Nanobody replacements against an arginine-bearing helical site on a plasmid stabilization protein

An arginine on a target helix lay at the heart of this site, where three residues of the starting nanobody met it at once. A long, positively charged side chain of this kind can pair with acids, form hydrogen bonds, and lie flat against greasy or aromatic groups, so it offers a binder several options. The target was a bacterial protein annotated as a plasmid stabilization system. All the structures and binding outcomes described here were computed by a predictive model, and none was measured. Residues are numbered sequentially along each chain.

Target sequence: MVIKYKPKFERELKTIFDFIAKDSLSRAREFRNELIAKIERTAQTPLICRKSINFDDESIRDLIFKSYVIPYAIENGAIYVLGIYKANEWQA

Starting nanobody: QVQLVESGGGLVQPGGRLRLSCAASGFTFSSSIMQWYRQSPGTERELVAAINDDGDLTDYGDSVKGRFTISRDNAKTTVYLEMNSLKPEDTATYYCSAELLVGDYWGRGTQVTVSS

The two are predicted to dock like this:
């Protein structure tokens, strides 16, 4: 399935990347590479993830990666990666 | 078409200096993480240095830390490797690499030989 990254996702990922990179550029690169690999695997079975908590639409799903939520939409044979945000962090 | 063209390699004596350049085209250079890798015959490629898109964050392989400096000029779409205090163990083919959100690109490499 074709994967399309929305600009919102790209901007949000860059913010997270830059935050990690202040501590270690290597870890930031690892984080991004692992995330992209997981999105690519998800594109193989796009309905395997949970229905999005913020959308009432069967075609919108949440991918969970570490402490982050990545909402994506399934439409017209493509996956649209919509954003990335930190899960509620005080849920220790 | 993505192109990465390394230059500045050569033969140098131990303790010498070289500056490598990598001219880039065909992609959004200012959005890339740029890297230098090296490989000697019979070994795997190893990371030498990496630099983020803005040029303010870097990382180095342990064997070159303190001797090598990576830098970039986004206006000239060029990444550099300043190599000081060169050792015979630094002899390798040096490759420029560009890492984007999707896709990794590689140059052809330039030979650096450190020998008496």

The central arginine was target Arg29. In the starting model, binder Ile33 and Gln35 in CDR1 and Glu99 in CDR3 all reached it, and Glu99 also paired with target Arg32. In CDR2, binder Asp53 formed a salt bridge with target Lys14, although target Asp18, of like charge, was close by. Leu57 lay against Ala21 and Lys22, and Asp59 hydrogen-bonded to Ser26. At the other end of the site, Leu101 and Val102 in CDR3 covered a patch around target Tyr5. This design was the first incumbent.

The first mutant combined I33Q in CDR1 with D59E in CDR2. Ile33 had rested on target Phe17 and Arg29, while Asp59 had hydrogen-bonded to Ser26. The modelled interaction got weaker, and the incumbent was kept. The model did not settle on a placement for this pair, so no new contacts could be read. Gln33 put a polar group where a greasy one had met Phe17, which may have contributed, but the two replacements were not separated.

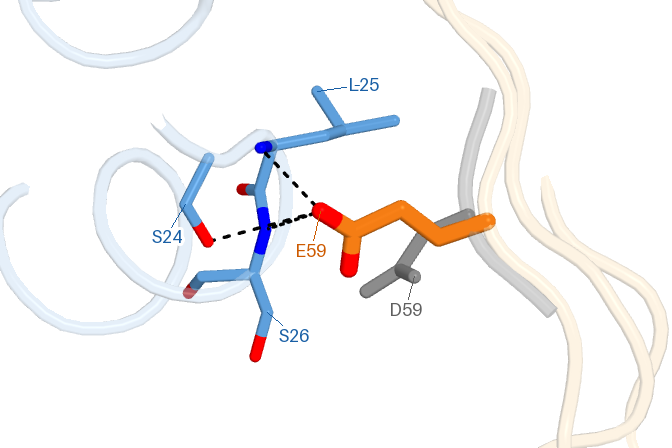
Close-up of D59E with target Ser24, Leu25 and Ser26; the old side chain is gray, the new one orange and the target blue. Throughout, dashed lines are the polar contacts of just the one model drawn; some don't hold up in repeat predictions, and the text doesn't count them.

Next came I33V with E99W. Ile33 had touched Phe17 and Arg29, and Glu99 had formed salt bridges with Arg29 and Arg32. This mutant was expected to be a weaker binder, and the incumbent stood. Val33 still met Phe17, and Trp99 lay across Arg29, Arg32 and Asn33, but Leu101 gave up Tyr5 and Glu10 for Leu13. The bulk of tryptophan may have disturbed its neighbours, though the effect cannot be assigned to either replacement alone.

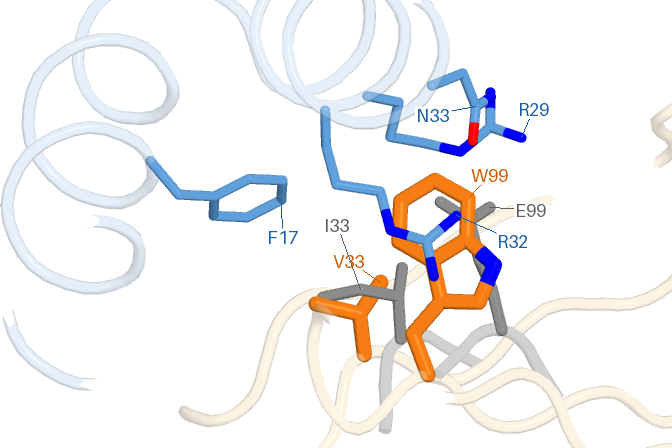
Close-up of E99W and I33V with target Phe17, Arg29, Arg32 and Asn33.

D53S was then tried alone in CDR2, at the residue whose acid had bridged to Lys14 near Asp18. The modelled interaction became much weaker, so Asp53 was retained. The complex had no dependable placement from which to read contacts for Ser53. Serine is neutral and cannot form a salt bridge with lysine, which is the likeliest reason.

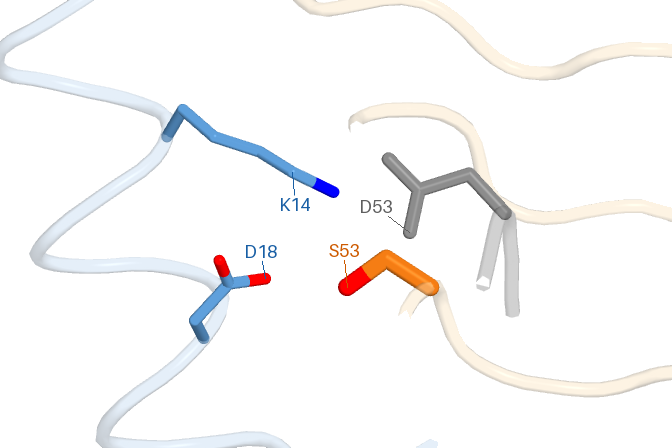
Close-up of D53S with target Lys14 and Asp18.

The same position was changed again in D53F, this time with L100F in CDR3. Asp53 had held Lys14, whereas Leu100 had only grazed Arg32. Much weaker binding was predicted, and neither replacement was carried forward. Again the model offered no trustworthy arrangement. Phenylalanine, like serine, has no charge to offer Lys14, but the share due to Phe100 remained unknown.

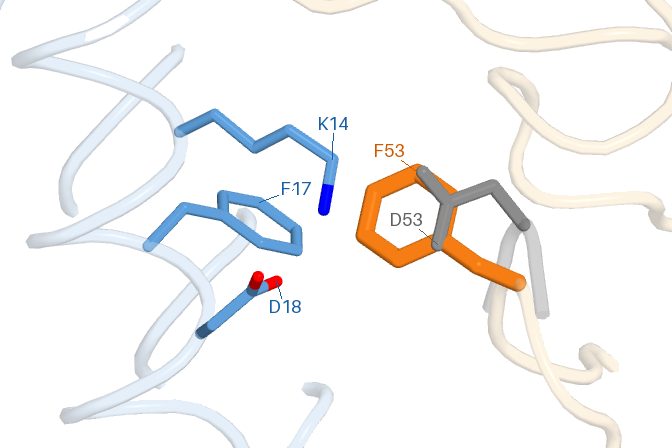
Close-up of D53F with target Lys14, Phe17 and Asp18.

D59H replaced the CDR2 acid that had hydrogen-bonded to Ser26. This mutant, too, was expected to be a much weaker binder, and the incumbent was unchanged. No reliable contacts could be assigned to His59. Histidine lacks the negative charge of aspartate, a plausible handicap on a surface rich in arginine and lysine.

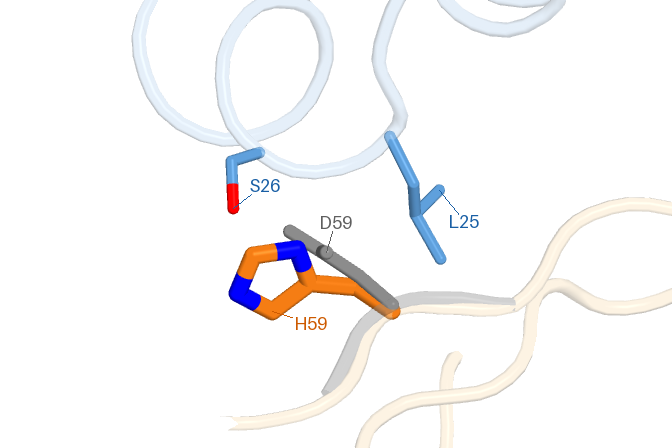
Close-up of D59H, laid onto the earlier design's pose, with target Leu25 and Ser26.

D54A in CDR2 was paired with G103T in CDR3; neither Asp54 nor Gly103 had made a lasting contact with the target. The modelled interaction got stronger, and this mutant became the incumbent. Ala54 still touched nothing, but the backbone of Thr103 now hydrogen-bonded to Arg32. Elsewhere, Leu47 and Ala50 came to rest on Arg29 and Asn52 on Leu25, while Ile33 left Arg29, Leu57 left Lys22, and Asp53 no longer sat close to Asp18. The gain may reflect this wider resettling, and it belonged to the pair, not to either replacement.

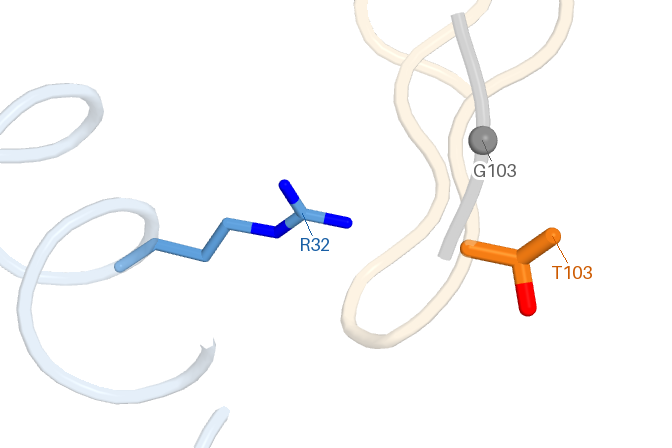
Close-up of G103T with target Arg32.

On that background, S32A changed a CDR1 residue that had made no lasting contact with the target. Predicted binding was essentially unchanged, and Ser32 was kept. Ala32 made no contact either, so losing a small hydroxyl there would be expected to matter little.

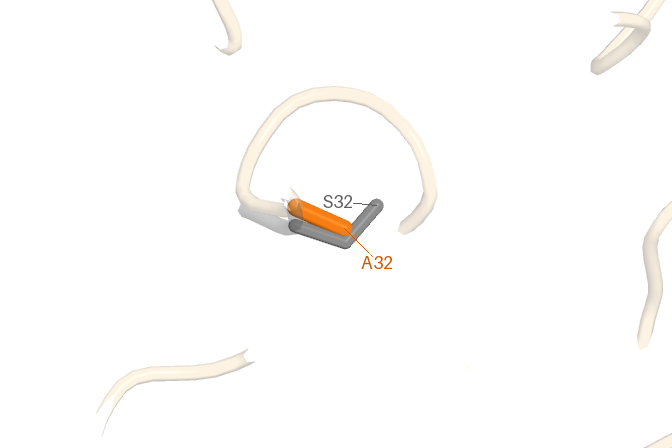
Close-up of S32A, with no target residue close enough to be drawn.

A50S and L57F were introduced together in CDR2. Ala50 had lain against Arg29 and Leu57 against Ala21. The prediction was for a much weaker binder, and both original residues stayed. No settled complex emerged, so the new contacts were unknown. Phenylalanine is bulkier than leucine and may have fitted poorly beside Ala21, but the part played by Ser50 could not be told apart.

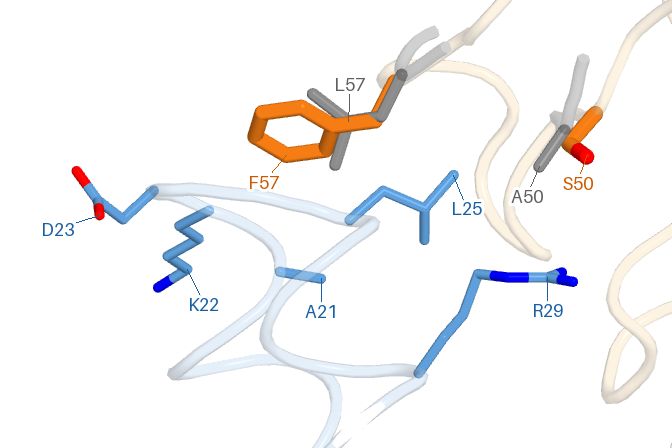
Close-up of L57F and A50S with target Ala21, Lys22, Asp23, Leu25 and Arg29.

Another pair joined I33V in CDR1 to L57P in CDR2. Ile33 had been in contact with Phe17, and Leu57 with Ala21. The modelled interaction fell away sharply, leaving the incumbent in place. Contacts could not be read with any confidence. Proline restricts the backbone and has a shorter side chain than leucine, so it was a reasonable suspect, but this mutant alone could not prove it.

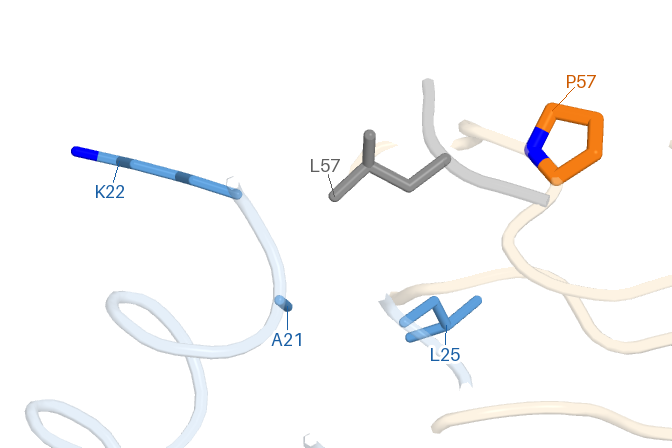
Close-up of L57P, laid onto the earlier design's pose, with target Ala21, Lys22 and Leu25.

D53Q tested a neutral, polar side chain in place of the acid that bridged to Lys14. The mutant was expected to be a weaker binder, and Asp53 remained. Gln53 made no lasting contact with the target. Glu99 gained a salt bridge with Arg29, but Leu57 lost Ala21 and Val102 lost Ile36. Glutamine can form hydrogen bonds but carries no charge, so the lost pairing with Lys14 probably counted against it.

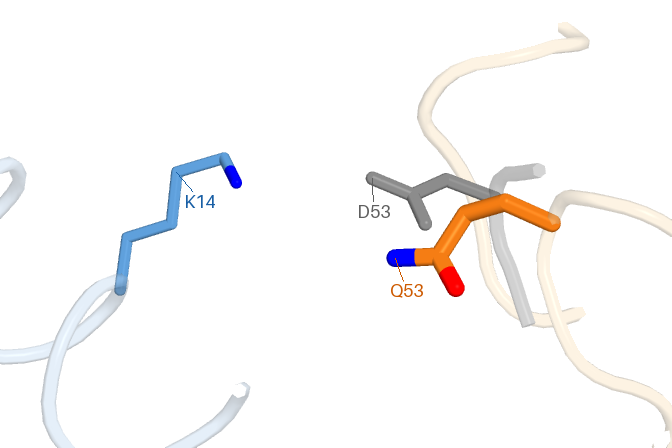
Close-up of D53Q with target Lys14.

I33V was next made on its own, replacing the isoleucine that rested on Phe17. The modelled interaction got stronger, and Val33 was carried forward in the new incumbent. Valine met the same phenylalanine, so the listed contacts did not explain the gain; it is one carbon shorter, and a slightly easier fit is possible. Because I33V was favored alone on the same background, the earlier collapse alongside L57P pointed to Pro57.

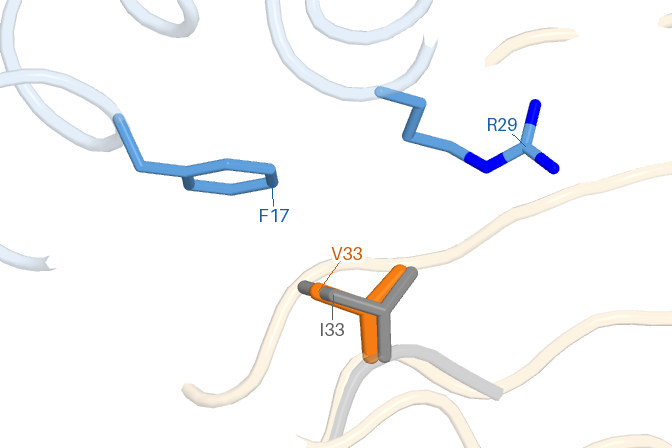
Close-up of I33V with target Phe17 and Arg29.

D53Y placed an aromatic hydroxyl where aspartate had bridged to Lys14. Weaker binding was predicted, and the incumbent held. Tyr53 did hydrogen-bond to both Lys14 and Asp18, so contact itself was not lacking. What it lacked was the full negative charge, which again seemed the simplest explanation.

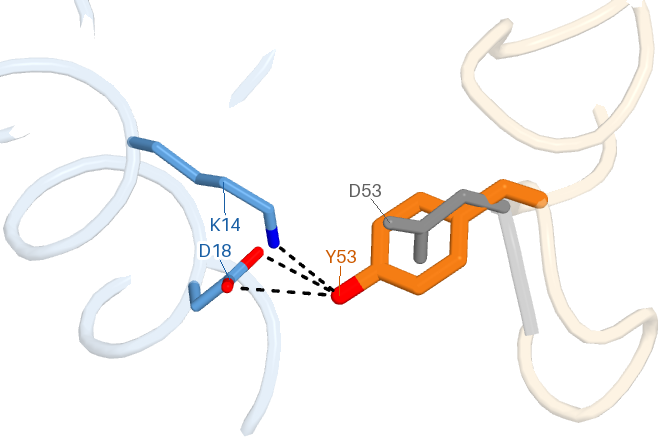
Close-up of D53Y with target Lys14 and Asp18.

L100P altered a CDR3 residue whose backbone, in the incumbent, hydrogen-bonded to Arg32. The mutant was modelled as a weaker binder, and Leu100 was kept. Pro100 made no lasting contact with the target. Proline stiffens the chain, which may have kept the loop from holding the arrangement that met Arg32.

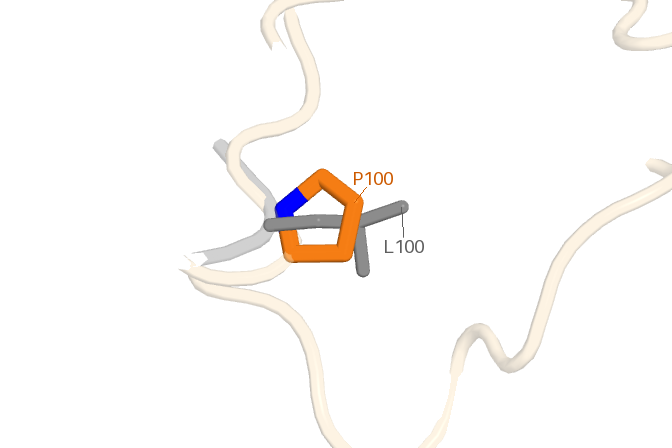
Close-up of L100P, with no target residue close enough to be drawn.

I51V trimmed a CDR2 side chain that had only skimmed Leu25. No real change in binding was predicted, and Ile51 stayed. Val51 skimmed Leu25 in the same way, as might be expected of two similar greasy side chains at the margin of the contact.

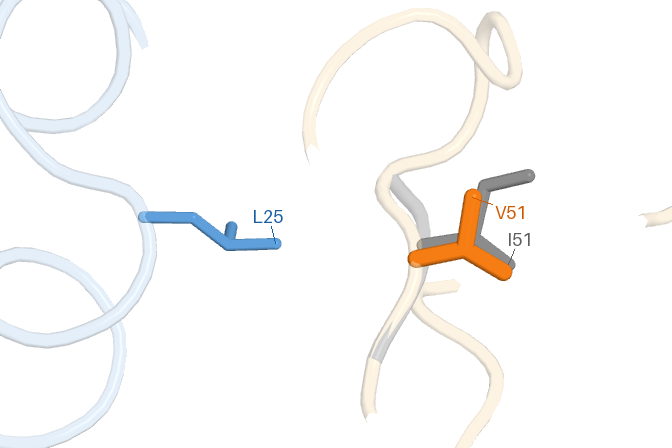
Close-up of I51V with target Leu25.

A50F exchanged the small CDR2 alanine lying against Arg29 for a large aromatic ring. A much weaker binder was predicted, and Ala50 was retained. The model gave no dependable placement for the complex. Size is the likely difficulty, since the ring needs far more room than a methyl group.

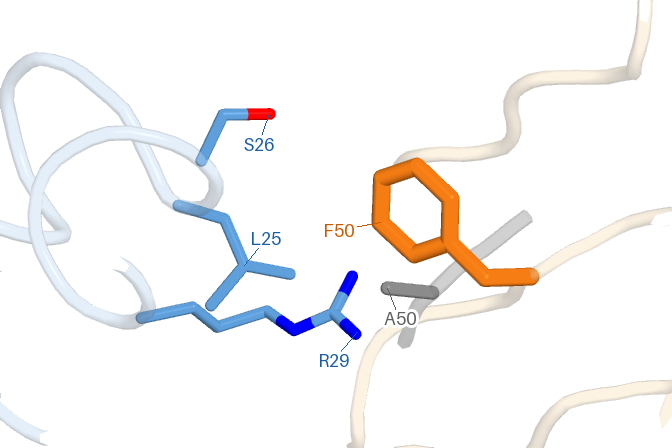
Close-up of A50F with target Leu25, Ser26 and Arg29.

E99N removed the charge from a CDR3 residue that, in the incumbent, lay against Arg32. The modelled interaction got stronger, and Asn99 entered the new incumbent. It still touched Arg32. Asp59 now formed a salt bridge with Arg29 and reached Leu25, while Val102 lost Ile36 and Thr103 lost its backbone hydrogen bond to Arg32. The new charge pairing by Asp59 may have outweighed those losses.

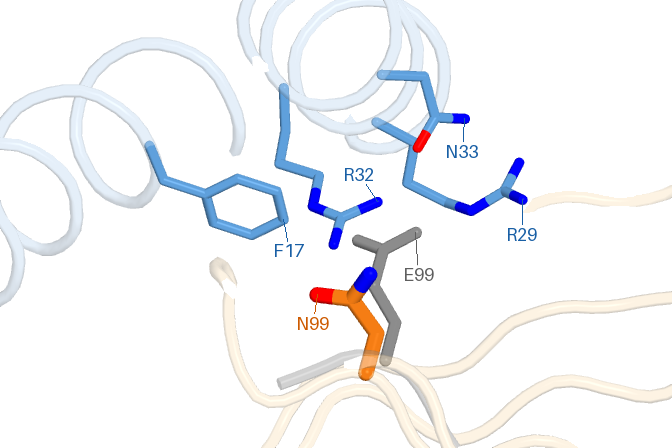
Close-up of E99N with target Phe17, Arg29, Arg32 and Asn33.

L57M replaced the CDR2 leucine that rested on Ala21 and Leu25. The predicted strength stayed about level, and Leu57 was kept. Met57 still met Ala21 but no longer Leu25. Both side chains are greasy and of similar size, which fits the small effect.

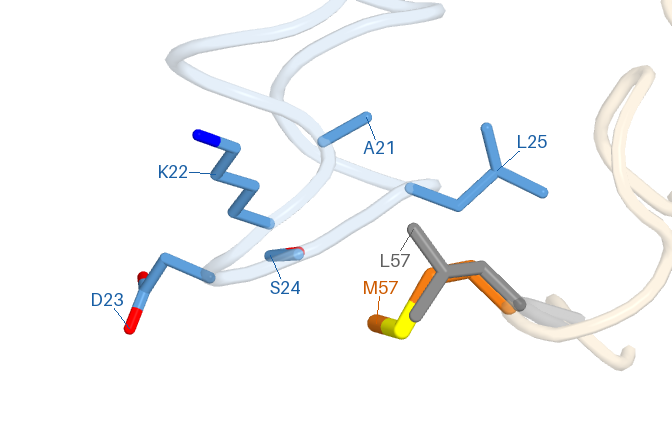
Close-up of L57M with target Ala21, Lys22, Asp23, Ser24 and Leu25.

The overall best design was therefore the incumbent carrying D54A, G103T, I33V and E99N, predicted to bind much more strongly than the starting nanobody.

Best design: QVQLVESGGGLVQPGGRLRLSCAASGFTFSSSVMQWYRQSPGTERELVAAINDAGDLTDYGDSVKGRFTISRDNAKTTVYLEMNSLKPEDTATYYCSANLLVTDYWGRGTQVTVSS

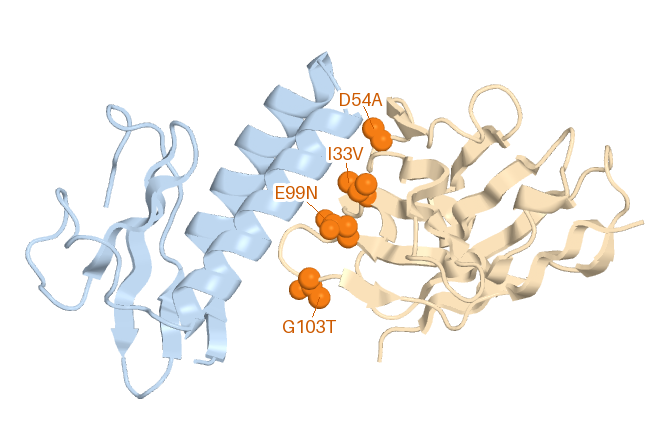
The whole final complex, with the target pale blue, the binder pale orange and the side chains that differ from the start shown as orange spheres.

The predictions favored a binder that answers this site's positive charge with well-placed acids and covers its greasy surface with compact side chains. Position 53 called for aspartate facing Lys14: serine, glutamine and tyrosine were each weaker alone, and phenylalanine failed in company. Aspartate was also favored at 59, where it met Ser26, Leu25 and Arg29 in the best model; histidine was much weaker, and glutamate was tried only alongside I33Q. Position 99, by contrast, favored neutral asparagine over glutamate, so more negative charge was not always better.

Among the greasy contacts, valine suited position 33 against Phe17, and leucine or methionine suited 57 beside Ala21. Proline at 57 is best avoided, and phenylalanine there is doubtful, having been tested only with A50S. Position 50 favored small alanine against Arg29 and did not tolerate phenylalanine. In CDR3, Leu101 and Val102 covered the surface from Tyr5 to Phe17 and were never varied, while proline at 100 was unfavorable. Alanine at 54 and threonine at 103 were favored only as a pair. Positions 32 and 51 accepted small trims with little predicted effect, leaving them freer for other needs.